The target is the competence protein ComK from Bacillaceae, or possibly one domain of it: MEQDVVENYIVNKDTLALVPYFKGEAKTLIYEKGKKPILAKKTPLKILDDACIAGGASLEGRNKAVRERTNIQKKRPVPVNLDHMIYAFPVMSYLATDNEWVFIHHLIGFEHAAPSKDKGKTVLTFSDQQKLTVRASKYSIKQQMQRTHTCIVEFNPKNDAS

The starting design is an 84-residue minibinder: EELKTVRRLLAAGRPLTEDEIQDVVDEIADEVDWILYELGISHENVNMQELGLKVLNEFKKSKKKGSYEEYKERIRKIVERKFN

The predicted pose of the binder on its target:
Amino acid sequence: MEQDVVENYIVNKDTLALVPYFKGEAKTLIYEKGKKPILAKKTPLKILDDACIAGGASLEGRNKAVRERTNIQKKRPVPVNLDHMIYAFPVMSYLATDNEWVFIHHLIGFEHAAPSKDKGKTVLTFSDQQKLTVRASKYSIKQQMQRTHTCIVEFNPKNDAS
Amino acid sequence: EELKTVRRLLAAGRPLTEDEIQDVVDEIADEVDWILYELGISHENVNMQELGLKVLNEFKKSKKKGSYEEYKERIRKIVERKFN
Repeated sequence: MEQDVVENYIVNKDTLALVPYFKGEAKTLIYEKGKKPILAKKTPLKILDDACIAGGASLEGRNKAVRERTNIQKKRPVPVNLDHMIYAFPVMSYLATDNEWVFIHHLIGFEHAAPSKDKGKTVLTFSDQQKLTVRASKYSIKQQMQRTHTCIVEFNPKNDAS
Repeated sequence: EELKTVRRLLAAGRPLTEDEIQDVVDEIADEVDWILYELGISHENVNMQELGLKVLNEFKKSKKKGSYEEYKERIRKIVERKFN
């Protein structure tokens, strides 16, 4: 029995990760808090762009704003929705066909993957105890978390209240 | 992956830009992270940026070109020396 493939997945506060997945009609495997993984027809970039637009600006516009305001040059995190504090970071280059997107809010741990199977990869743990092995080193994930925190500080509306 | 950025930019022989230095340092730090893990050395008190920069500076001084395996072994020796 093949799983149902969602036509228009909507990123929300419980979205954990968008992973490229090319099987049948699916283009993305979605991890969401408290749910079995969801298959989606749209690519990770299209899902992310749809979410960015719903939050007030396209992915491209947000990418430019991050570069200008933080001087982060590569692997830029995305402030997907400022009002809901939804921020995502890429594991590698945006343009890589195997790039994965991780939403930082629910990420509670990251450790080296087992060397016998997944040398050089990292196991992410989310707040609901779901795990995802990603194609980046632990150092790289730590750097992406730091970059994302920089974005959160820079784009947090409450910083303007003083 | 495979220290390609390190090898390409060092082979060019010109001064690196600030962005190129950061790219190289990050690539070296990825390799250092794996080597420390293989050696069972805790990463908690390691300044990976500082160590990566130190490795880059040692590579510049030697002016030797190398394969991925040669650069990897040089990184390993530097790391082992620091943590003895």

The site combines a helical stretch of ComK around K138, Y139 and R147 with H112 on a strand and loops carrying K74, P115, K119, G120 and S137. It is rich in positive charge, and the binder meets it mainly with its acidic second helix. All structures here are computed, as is every verdict on whether binding improves, weakens or holds; none is measured.

## A29→K

This first variant is predicted to bind worse than the starting design, our initial template. The binder's A29 rests against the target's Y139, but with lysine there the complex cannot be modelled reliably. A long, positive side chain may be awkward on such a basic surface, though there are no dependable contacts to confirm it.

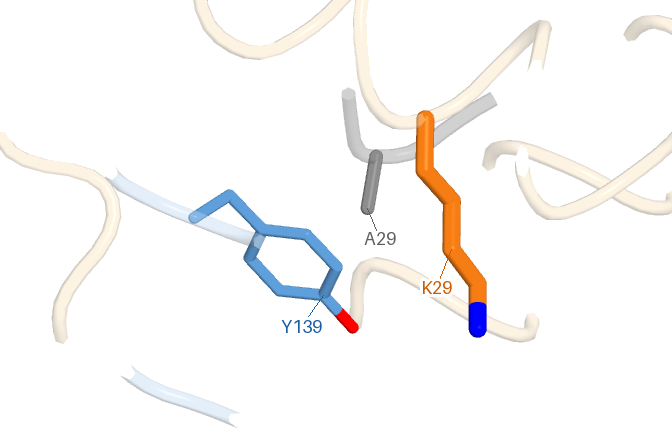
A29→K beside the target's Y139, with the old side chain in gray, the new one in orange and target residues in blue. Throughout, dashed lines are the polar contacts of just the one model drawn; the description keeps to bonds found in a majority of the models.

## D19→E and D26→E

Lengthening these two acids leaves predicted binding about the same. The binder's D19 only grazes the target's Q73, whereas E19 reaches K74 and forms a salt bridge. At binder position 26, glutamate keeps the salt bridge to R147 and adds one to K75, but gives up the hydrogen bond and packing with Y139. Gains and losses may cancel, and the template stays.

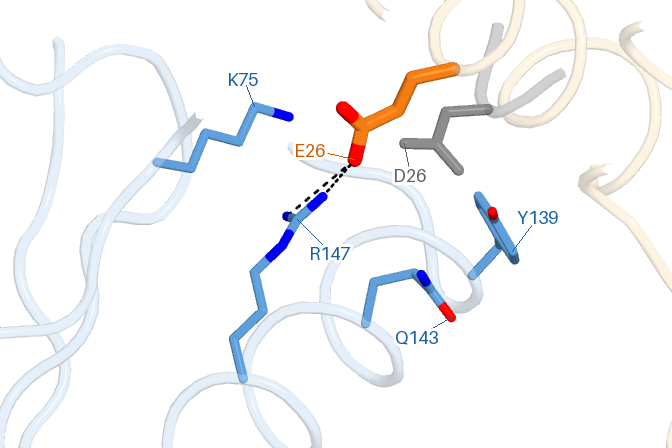
D26→E with the target's K75, Y139, Q143 and R147.

## H43→W

Tryptophan at this binder loop position is predicted to bind better. The histidine only brushed the target's H112, while the larger ring lies against K138, Y139 and K142. Lysines have long hydrocarbon stems, so together with a tyrosine they can make a good seat for an aromatic group. The binder's D33 also gains hydrogen bonds to the backbone of K138 and Y139. This variant becomes the template.

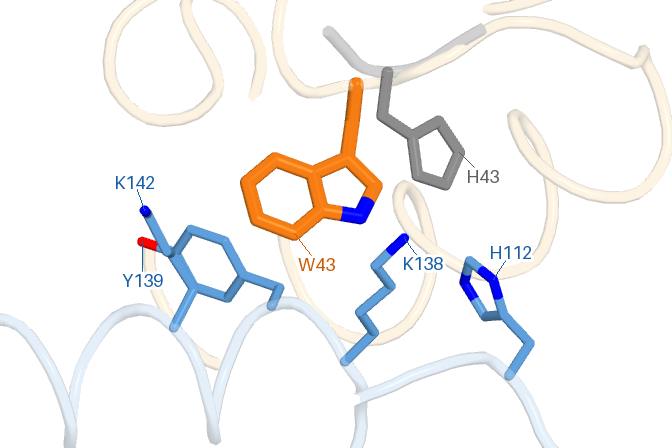
H43→W with the target's H112, K138, Y139 and K142.

## D33→S

Predicted binding is far worse with this substitution. In the middle of the binder's second helix, D33 hydrogen-bonds to the target's H112 and the backbone of K138 and Y139, and nestles against H112 and Y139. The serine variant yields no trustworthy arrangement of the two proteins. A short, neutral hydroxyl probably cannot replace a carboxylate that holds several partners at once.

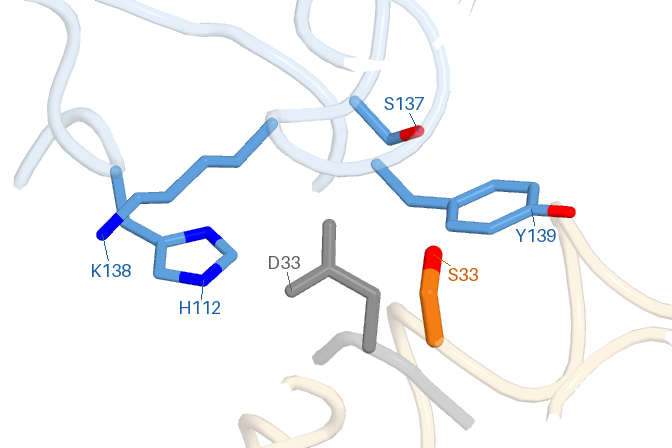
D33→S with the target's H112, S137, K138 and Y139.

## W34→N and W43→D

The variant lacking both tryptophans is predicted to bind worse. The binder's W34 covered the target's H112, P115 and K119, while N34 hardly reaches G120. D43 forms a salt bridge with K138 but loses the ring's packing across K138, Y139 and K142, and the binder's D30 no longer presses against S137. A new charge pair seems poor compensation for the lost surface, although the cost cannot be divided between the two substitutions.

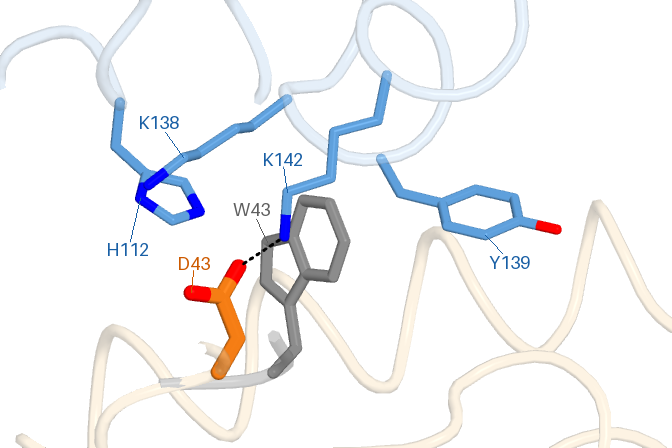
W43→D with the target's H112, K138, Y139 and K142.

## D30→S

Here the prediction is for better binding. On the binder's second helix, D30 both hydrogen-bonds to the target's S137 and sits against it; serine keeps just the hydrogen bond. The contacts alone do not explain the gain. One possibility is that a small neutral group makes the same bond without the cost of stripping water from a charge. S30 joins W43 in the template.

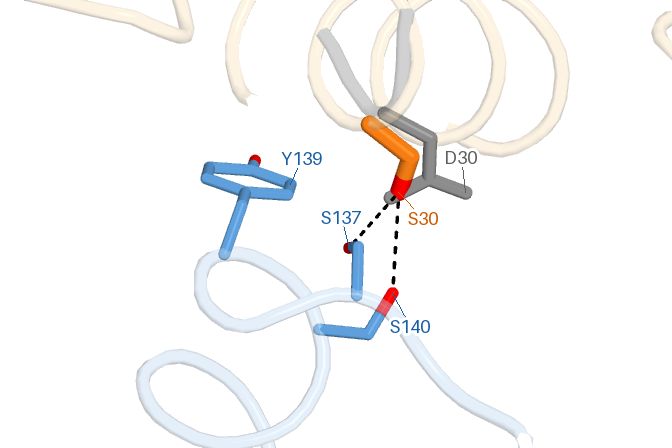
D30→S with the target's S137, Y139 and S140.

## E1→M and W43→F

Together, these substitutions are predicted to bind better. The binder's first residue makes no lasting contact as either glutamate or methionine. F43 occupies the same seat as tryptophan, against the target's K138, Y139 and K142, and its neighbor E44 gains a salt bridge to K142. Meanwhile, the binder's D26 loses contact with Y139, and its Q49 loses a hydrogen bond to the same tyrosine. The smaller ring may let the loop settle more comfortably, but neither substitution is tested alone. Both enter the template.

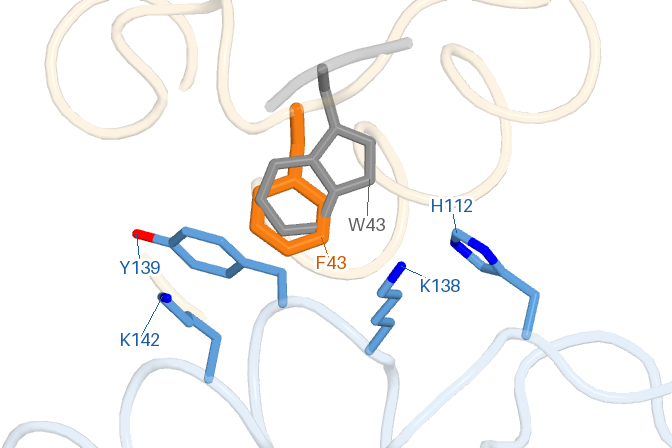
W43→F with the target's H112, K138, Y139 and K142.

## F43→Y

With one added hydroxyl, the design is predicted to bind far worse. Phenylalanine lay across the target's K138, Y139 and K142, but tyrosine only skims H112 and K138, and the salt bridge from the binder's E44 to K142 disappears. The binder's D26 and Q49 recover their contacts with Y139, to little avail. Since the larger tryptophan fits, the likely trouble is a polar group at the ring's tip rather than bulk alone.

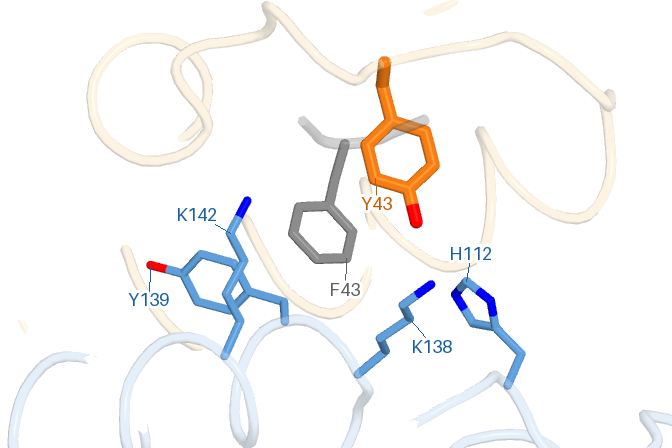
F43→Y with the target's H112, K138, Y139 and K142.

## A29→K on the current template

In this setting, lysine is again predicted to bind worse. This time its contacts can be read: K29 keeps alanine's packing against the target's Y139 and adds a hydrogen bond to it, while the binder's D33 comes up against S137. These additions do not account for the decline. Bringing positive charge toward a lysine-rich site may cost more than they return.

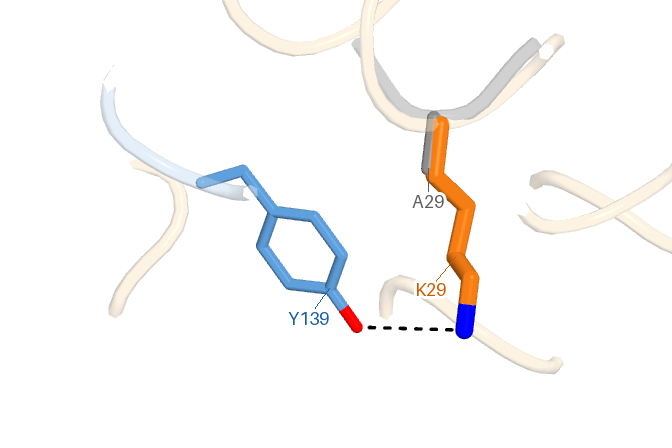
A29→K next to the target's Y139.

## S30→Y

This variant is predicted to bind far worse. Serine's hydrogen bond to the target's S137 gives way to one with the backbone of G120, and the ring lies against G120, A136 and S137. The binder's D33 also touches S137. Despite the wider contact, the ring may be too large for a position where serine outperforms even aspartate. The template keeps S30.

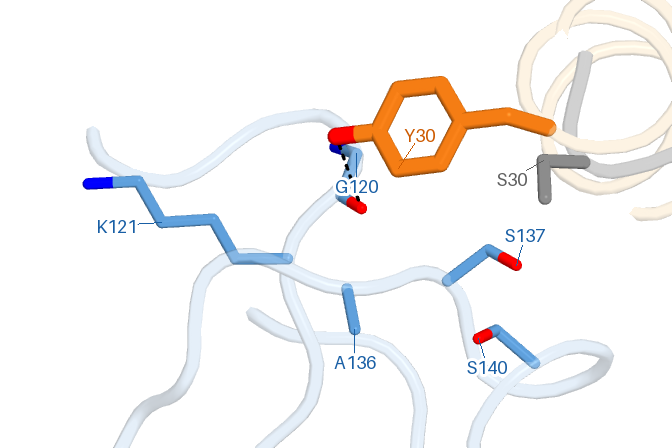
S30→Y with the target's G120, K121, A136, S137 and S140.

## A29→K and K72→E

Predicted binding is essentially unchanged by this pair. K29 again lies against the target's Y139 and hydrogen-bonds to it. On the binder's fourth helix, K72 sat near the like charge of the target's K119; E72 removes that repulsion but scarcely touches K119, and the binder's E38 loses its salt bridge to that lysine. Because A29→K alone does worse on this template, K72→E appears to offset it, perhaps through charge balance. Neither is carried forward.

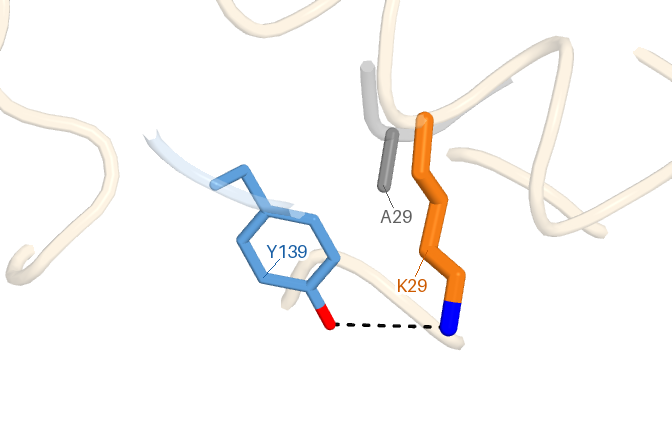
A29→K, made alongside K72→E, with the target's Y139.

## I78→T

This substitution makes no appreciable difference to predicted binding. Position 78, on the binder's fourth helix, has no persistent contact with ComK before or after. The binder's Q49 regains its hydrogen bond to the target's Y139, which suggests that this bond counts for little. The template retains isoleucine.

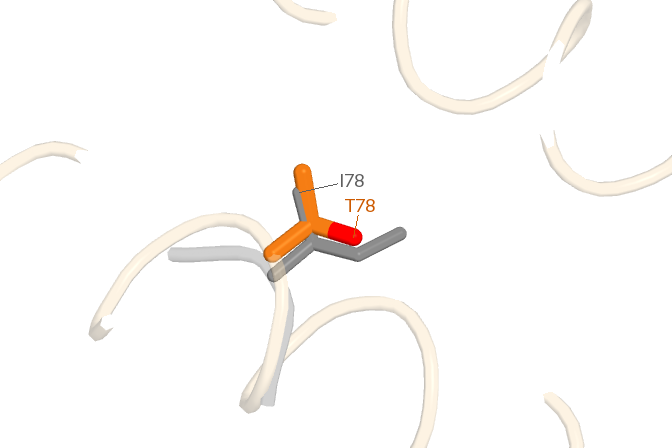
I78→T, with no target residue near enough to be drawn.

## D26→N and E44→F

Replacing these two acids gives far worse predicted binding. The binder's D26 and E44 formed salt bridges with the target's R147 and K142, respectively. Without them the binder shifts position: N26 meets the target's A96 and hydrogen-bonds to D98, while F44 lies against the target's L45 and D49. The salt bridges probably help hold the binder at its site, though their separate roles cannot be told apart.

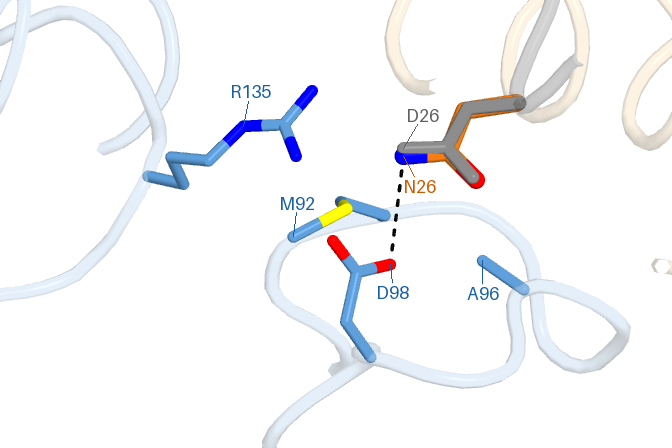
D26→N, with the old binder overlaid on the new pose, near the target's M92, A96, D98 and R135.

## M1→K and W34→Q

The variant is predicted to bind about as well as the template. The binder's M1 had no stable partner, while K1 hydrogen-bonds to the backbone of the target's R135. Q34 gives up tryptophan's contact with H112 and P115, but still lies along K119 and hydrogen-bonds to the backbone of G120. The new bonds may make up for the lost packing, so tryptophan may not be essential here. The template is unchanged.

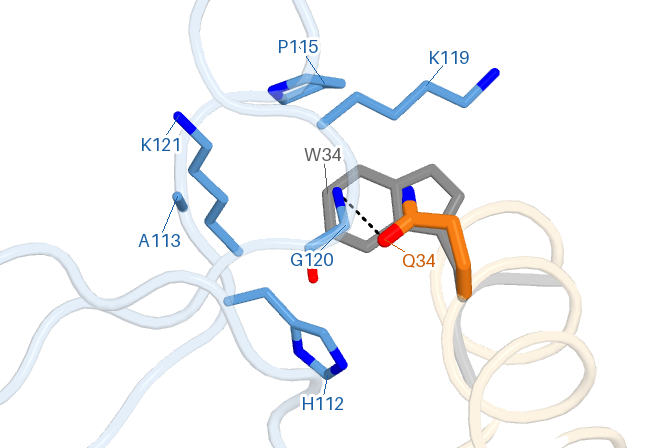
W34→Q with the target's H112, A113, P115, K119, G120 and K121.

## D33→T and M48→F

These substitutions are predicted to bind far worse, and no reliable complex emerges. The template's D33 hydrogen-bonds to the target's H112 and the backbone of K138 and Y139, while M48, on the binder's third helix, leans on Y139. The earlier serine result makes the missing carboxylate a likely cause, but a rigid ring at position 48 could contribute too.

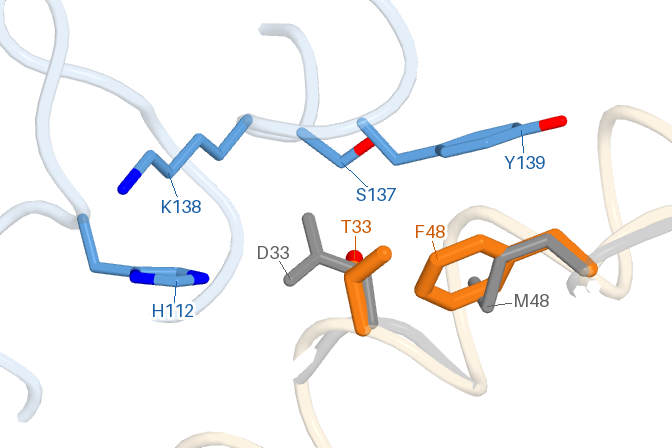
D33→T and M48→F, with the variant overlaid on the earlier design's pose, near the target's H112, S137, K138 and Y139.

## The resulting design

The best design carries E1→M, D30→S and H43→F. It is predicted to bind far better than the start, with a confidently modelled interface.

Its sequence is: MELKTVRRLLAAGRPLTEDEIQDVVDEIASEVDWILYELGISFENVNMQELGLKVLNEFKKSKKKGSYEEYKERIRKIVERKFN

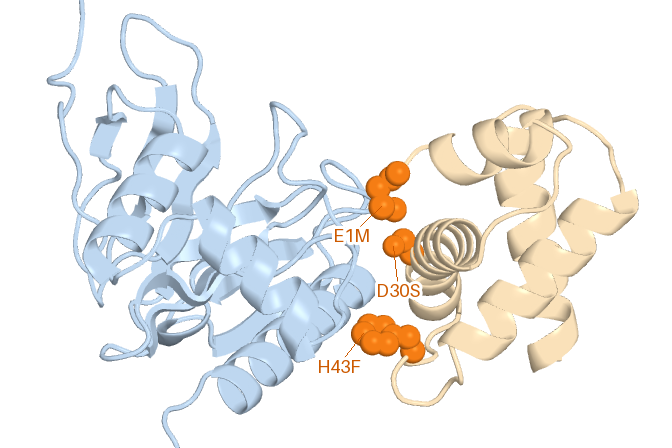
The whole final complex, with the target in pale blue, the binder in pale orange and side chains that differ from the start as orange spheres.

The predictions favor a binder built around the target's Y139. Keep aspartate at binder position 33 to engage H112 and the backbone of K138 and Y139. Position 43 wants phenylalanine or tryptophan against K138, Y139 and K142, while position 30 prefers a small hydrogen-bonding side chain for S137. Alanine at 29 and methionine at 48 complete the packing around Y139. Tryptophan at 34 covers the nearby loop, although glutamine is tolerated alongside M1→K.

Around this core, the predicted interface pairs the binder's D23, D26, E38 and E44 with the target's K74, R147, K119 and K142. Avoid removing the acids at 26 and 44 together, replacing D33 with a small hydroxyl side chain, placing tyrosine at 30 or 43, or adding lysine at 29 on its own.